The target is Dynein light chain Tctex-type 1 from Saprolegniaceae: MEIEPVYFFKTIQADAKRVVLETLEHALRDQVYHPVDAQKWTQSLPAACLQRLQTLADGAAGFKFVVHLALLQKKNGGVHTSSACAWNADTDGQVVVRYETPTLVAIATVYALSLA

The starting design is an 89-residue minibinder: SEIEKKIKEIRKILEDIKKKYDYFYYRLDVDIDKNKKYLGLEFQLLDKNGEEVKKKIAFDYEADNEENFITLLQQTQNVLFQLFGEEIN

Modelled complex:
Amino acid sequence: MEIEPVYFFKTIQADAKRVVLETLEHALRDQVYHPVDAQKWTQSLPAACLQRLQTLADGAAGFKFVVHLALLQKKNGGVHTSSACAWNADTDGQVVVRYETPTLVAIATVYALSLA
Amino acid sequence: SEIEKKIKEIRKILEDIKKKYDYFYYRLDVDIDKNKKYLGLEFQLLDKNGEEVKKKIAFDYEADNEENFITLLQQTQNVLFQLFGEEIN
């Protein structure tokens, strides 16, 4: 009797963090914060991250990925963000990636949920 | 305001999902004043059949910059569309 494979996010976690950071850096390096650009990036960068994340799992690895991108202007005043998950700690996971320039901060959180 | 509009849109999205699925639950906490804006959201995940799974995502954020808070609200909508896009439309 064959058992279907179980996918563990921990096995791809380092690669997931790498591809997300590369995506943010490529788009945001040397950029200055502008509201119109921030609106565009907030839509386009999660999609770009998702596309690359899906190739890590070979499209058949059985993960659902979700990308939350906080793309924030550096200004007086602060921003505080936090996240928490109740899930299967053996198979599911998250990674947080931060990329910063003098004028903006991008904080991407990837949630990876093993499809069972 | 734009903040109020976005919060109403998020609440509507969550209520629409709740109407479709008997076991979908969420908690949305919003605190808006002159100095800081806060949103906290916790919601249950569903499988592809719309059945309850014992998995939840919760996040919150607080910002005093209005533009940053609007960007965060847009991302809240985006996360909900990534997870529930077929159910919302």

All structures and outcomes here are predicted by a model rather than measured, and real binding may differ.

How does N49->K compare with the starting design? It probably matches it. Neither side chain at this binder loop position makes steady target contact, so the starting design remains the template, the best design so far.

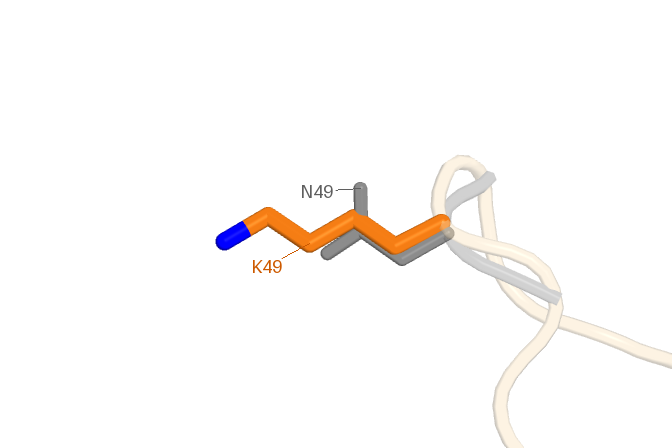
N49->K, old side chain gray and new orange, with no target residue (blue in close-ups) near enough to draw. The close-ups each come from a single predicted structure, whose polar contacts are dashed; the text follows the consensus of the predictions, so the two can differ.

What does N68->D mean for binding? Reduced binding is predicted. On the binder's second helix, asparagine rests against target L72 and Q73 and hydrogen-bonds to the Q73 backbone. Aspartate keeps only the L72 contact, which may explain the drop in this template.

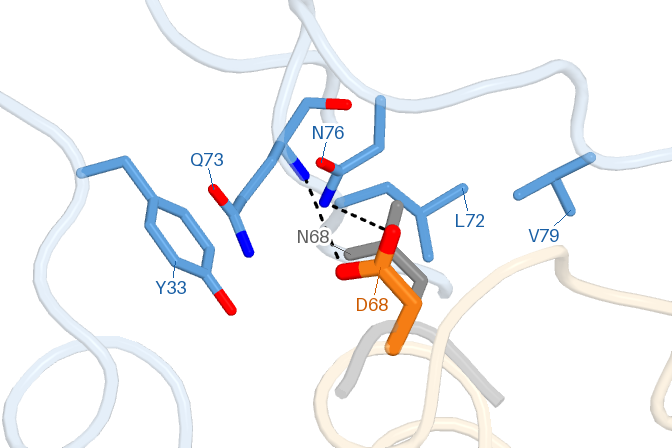
N68->D beside target Y33, L72 and Q73.

How would you describe the impact of Q75->S? Positive, most likely. Glutamine on the same helix touches target T42, H68 and L69, hydrogen-bonding to the T42 and L69 backbones. Serine keeps the H68 contact and the L69 bond. Perhaps a smaller polar residue fits more comfortably against this target strand. This becomes the template.

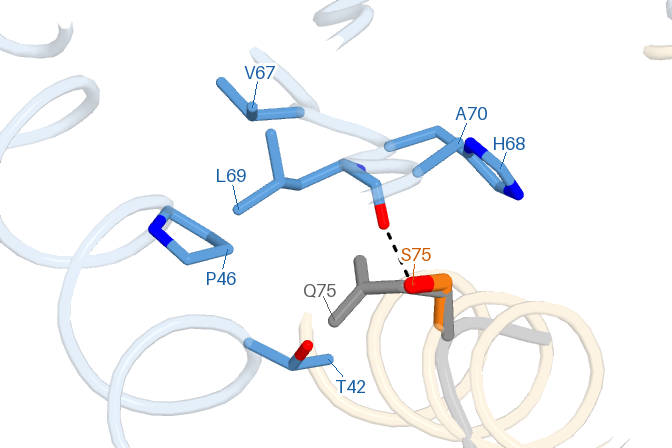
Q75->S beside target T42, H68 and L69.

How does L45->N fare against the new template? It probably performs alike. Neither residue at this position on the binder's second strand steadily engages the target, and leucine stays.

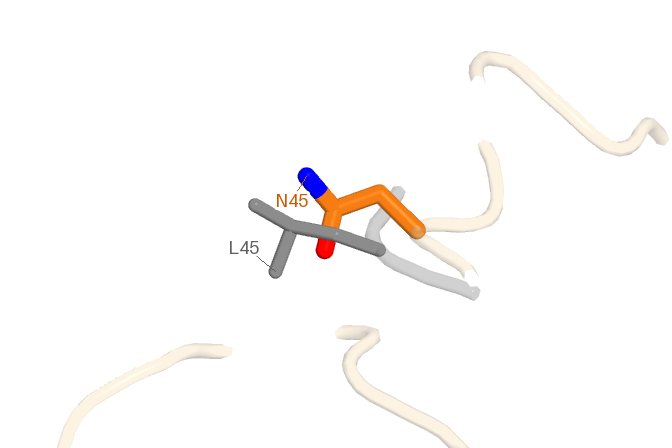
L45->N, with no target residue close enough to show.

What is the consequence of D60->E? Binding is expected to be unaltered. On the binder's third strand, aspartate pairs backbone to backbone with target S82 and makes a further hydrogen bond to it. The longer glutamate only grazes that strand. The contacts don't explain why this is tolerated.

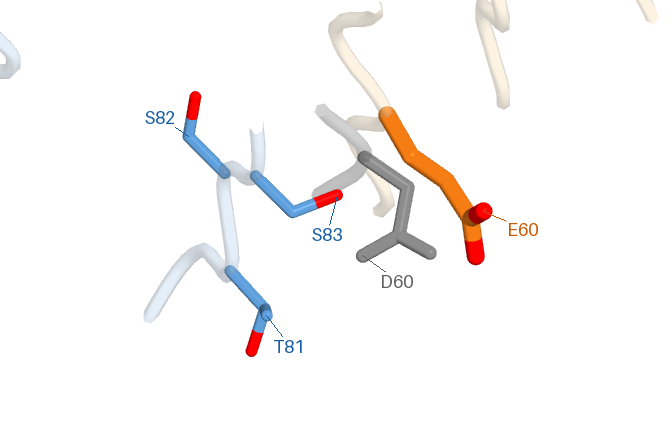
D60->E beside target T81, S82 and S83.

What impact does A58->S + Q74->N + V79->Y have? Strongly negative, most likely. Binder position 58 keeps its backbone bond to target A84, while on the helix the shorter N74 loses target T42. Tyrosine keeps valine's contacts with target V66 and H68 and adds V67 and Y111, but binder Q82 loses a hydrogen bond to target K64. The ring may crowd the interface, though this trial cannot single it out.

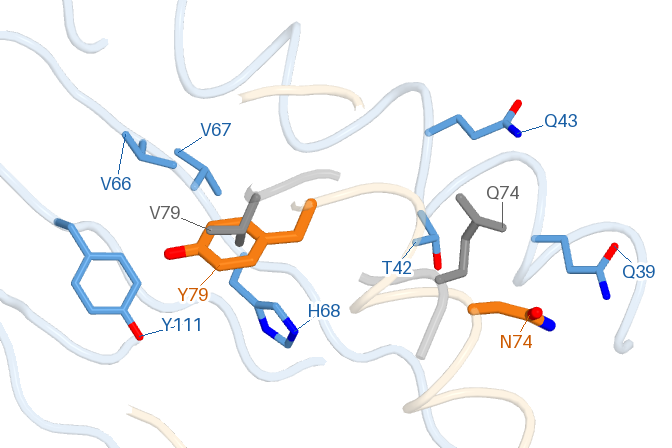
V79->Y and Q74->N among target T42, V66, H68 and Y111.

How does L72->I measure up? It probably matches the template. Leucine on the binder helix touches target A70 and L72, and isoleucine, which branches nearer the backbone, keeps only the latter. A new hydrogen bond from binder Y61 to target H68 may compensate.

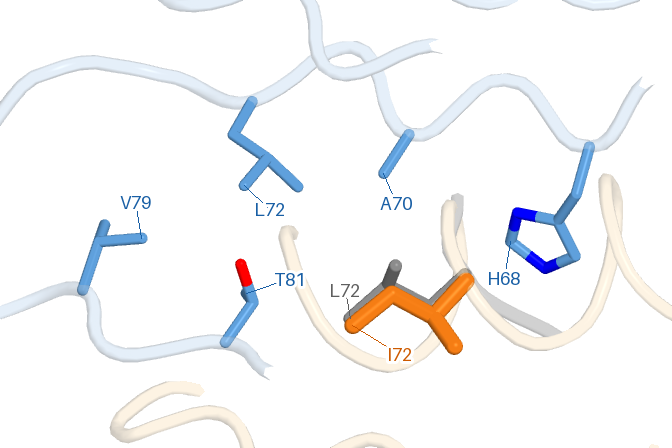
L72->I beside target H68, A70 and L72.

What does L83->Q do to binding? The model leaves it about the same. Glutamine preserves this helix position's contact with target V66, and its amide hydrogen-bonds to target K64 and the F65 backbone. Binder V79 and Q82 lose interactions nearby, possibly cancelling the gain.

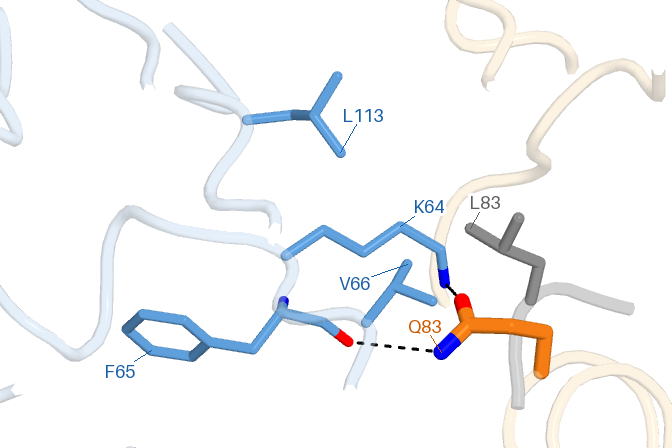
L83->Q beside target K64, F65 and V66.

What is the impact of A58->S alone? Negligible, most likely. The binder strand's bond to target A84 runs through the backbone and survives the swap. That points to Q74->N, V79->Y or the combination as the source of the earlier large loss.

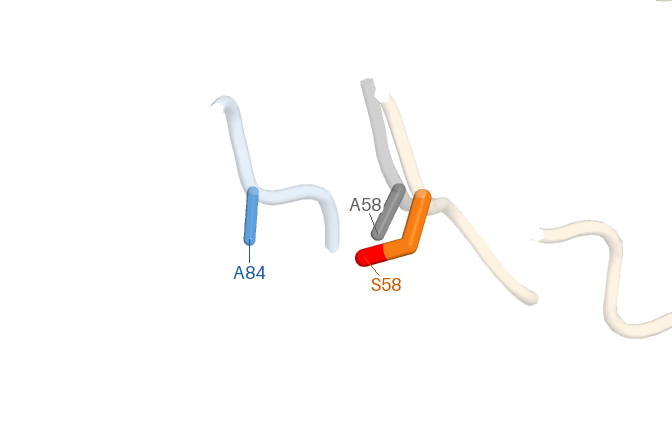
A58->S beside target A84.

How does F59->Q + D64->P + N78->F compare with the template? It probably underperforms. On the binder strand, Q59 trades packing against target S83 for a hydrogen bond to target Y111. Proline in the loop loses target G77. On the helix, phenylalanine reaches target P46 but cannot make asparagine's bond to the target T42 backbone. Any of these could contribute.

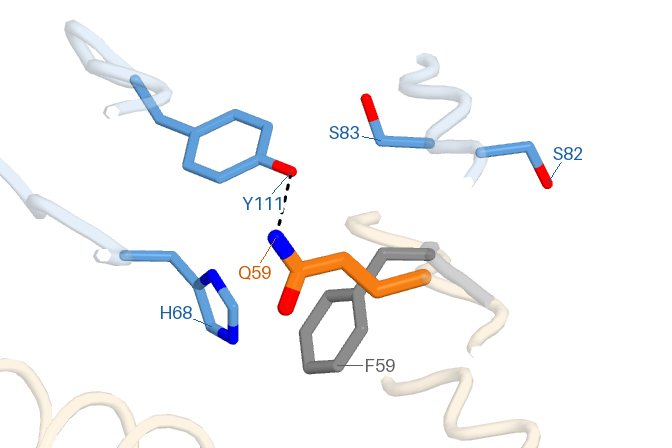
F59->Q beside target H68, S83 and Y111.

What follows from D47->L + N49->K + N68->D? Enhanced binding is predicted. In the binder loop, L47 just brushes target S114 and K49 has no steady partner. This time D68 keeps the bond to the target Q73 backbone and lies against both L72 and Q73, while binder E67 gains a hydrogen bond to Q73.

N68->D hurt the starting design, so its effect seems to depend on its surroundings, perhaps on whether target Q73 stays engaged. No single mutation can take the credit, and all three enter the template.

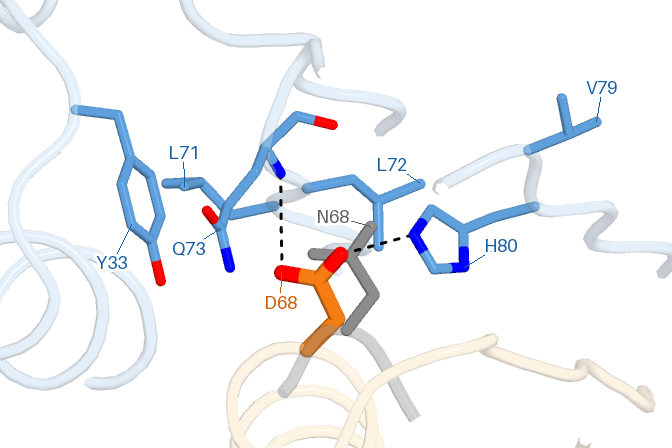
N68->D beside target L71, L72 and Q73.

How would you describe the effect of K55->H? Negligible, most likely. Lysine on the binder's third strand forms a salt bridge with target D92. Histidine instead hydrogen-bonds to target D92 and the S114 backbone while still touching L113, apparently an even trade. Lysine stays.

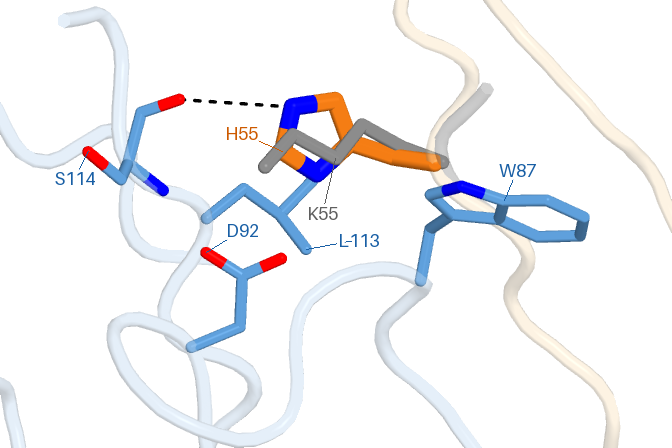
K55->H beside target D92, L113 and S114.

How does Y38->R + K54->E + T71->N fare? It probably falls short of the template. On the binder strands, position 38 still has no steady target contact and E54 only skims target W87. On the helix, N71 loses threonine's hydrogen bond to the target L71 backbone, and binder N65 and D68 lose contacts with target Q73. Those losses are a plausible cause, though no mutation is isolated.

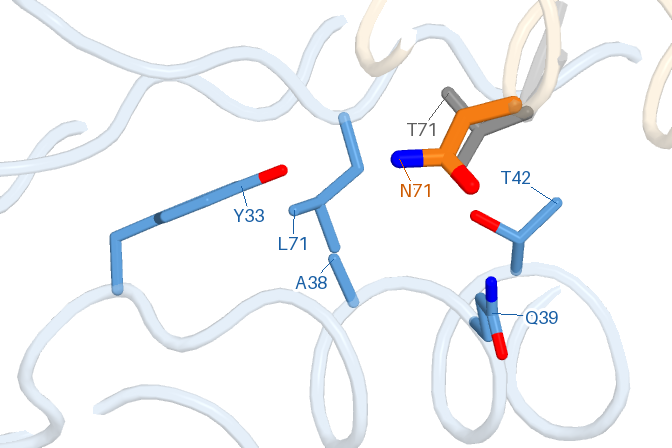
T71->N beside target Y33, T42 and L71.

What does D60->A mean for binding? No real change is expected. Alanine removes the charge, but the binder strand still pairs through its backbone, with target S82 in place of S83. Together with the glutamate trial, this suggests the side chain matters little.

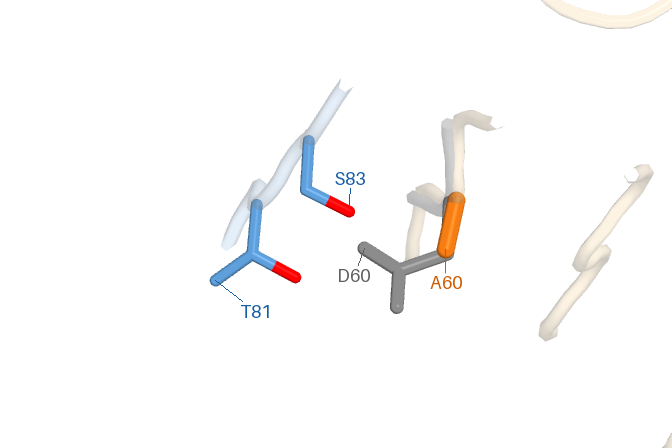
D60->A beside target T81 and S83.

What impact does A58->V + F59->Q + N65->D have? Negative, most likely. Valine keeps the strand paired, now with target A84 rather than C85. Q59 gives up the ring's packing against target H68 and A84 for a bond to Y111. In the loop, D65 swaps a hydrogen bond to target Q73 for a salt bridge with K75, and binder E67 and D68 also release Q73. Both trials containing F59->Q do worse, but neither tests it alone.

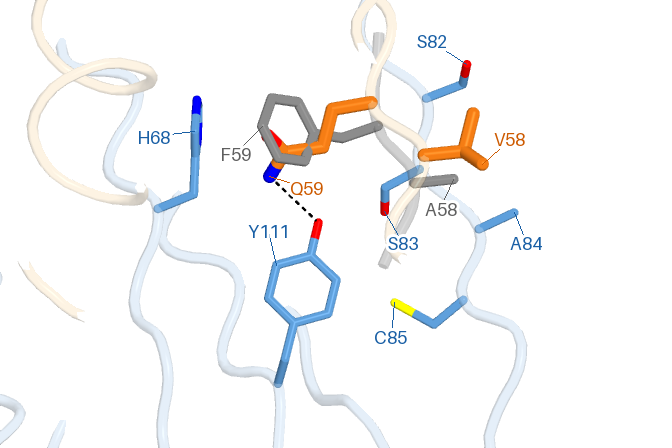
F59->Q and A58->V among target H68, A84 and Y111.

How does V53->L compare with the template? It probably matches it. The longer side chain reaches from a binder loop to target L115 and A116, where valine had no steady contact. These residues end the target chain and may be too peripheral to matter.

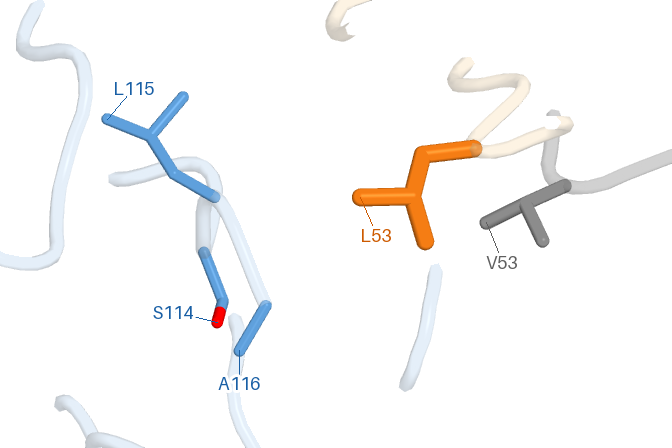
V53->L beside target L115 and A116.

What is the consequence of K55->R + D68->F + T71->R? Weaker binding is predicted. Arginine on the strand preserves the salt bridge with target D92 and adds contact with W87. On the helix, F68 and R71 lose the bonds to the target Q73 and L71 backbones respectively, and binder N65 and E67 let go of Q73. Bulky residues may fit this stretch poorly, though the mutations' effects can't be separated.

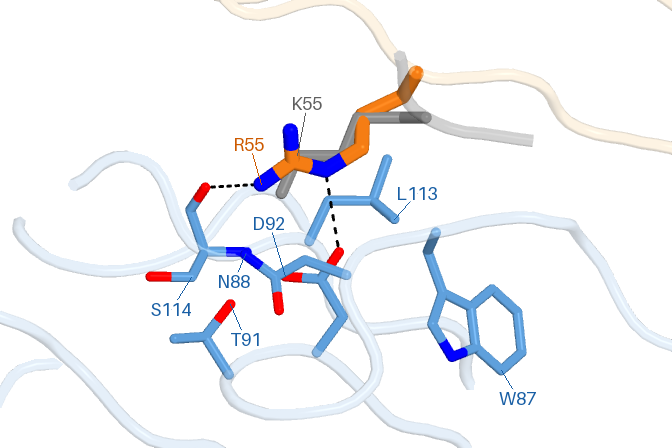
K55->R beside target W87, D92 and L113.

What is the impact of A58->S on the current template? Negligible, most likely. The backbone bond shifts from target C85 to A84, which serine also touches. Either small residue seems to suit the strand, and alanine stays.

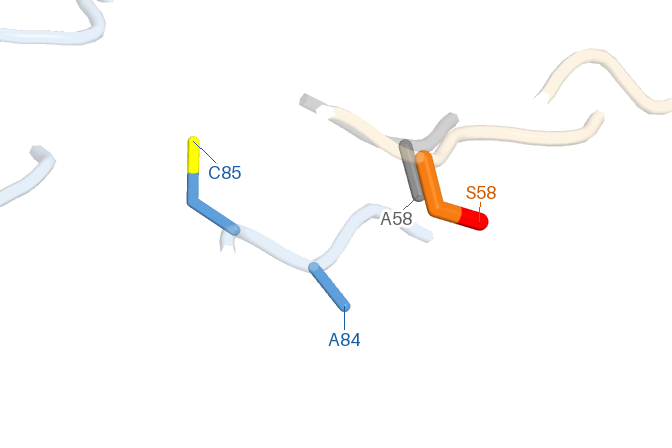
A58->S beside target A84 and C85.

The best design carries D47->L + N49->K + N68->D + Q75->S and is predicted to be far better than the start, with a confidently modelled interface: SEIEKKIKEIRKILEDIKKKYDYFYYRLDVDIDKNKKYLGLEFQLLLKKGEEVKKKIAFDYEADNEEDFITLLQSTQNVLFQLFGEEIN

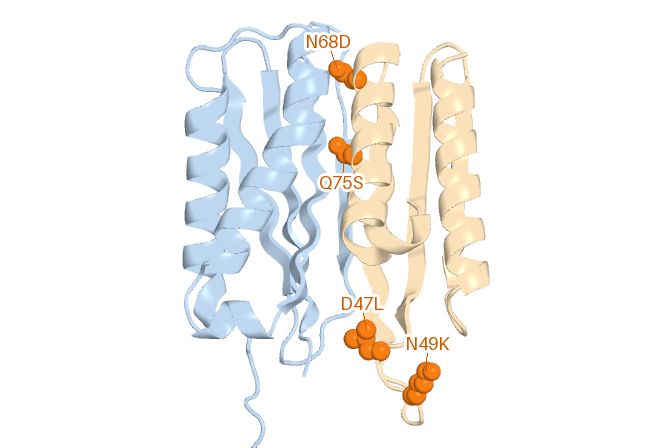
The final complex, target pale blue and binder pale orange, with mutated side chains as orange spheres.

The predictions favor a binder that holds this target with a strand and a helix. Binder positions 58, 60 and 62 make backbone bonds along target H80 to C85, with alanine or serine accepted at 58 and no charge needed at 60. Hydrophobic I57 covers target Y111, and aromatic F59 and Y61 meet target H68. Binder position 55 suits a partner for target D92, such as lysine or histidine.

On the helix, the model favors compact polar residues that bond to the target backbone: T71, N78 and, most clearly, serine over glutamine at 75. Binder L72, V79 and L83 supply hydrophobic packing along target K64 to L72, and Q82 bonds to the target V67 backbone. Polar residues at binder 65, 67 and 68 hold target Q73, whose contacts are repeatedly lost in poorer designs.

The changes to avoid are less certain, since most came in combinations. The predictions lean against bulky residues at binder 68, 71, 78 and 79, shortening Q74, replacing the F59 ring with glutamine, and mutations that break the hydrogen bonds to target Q73.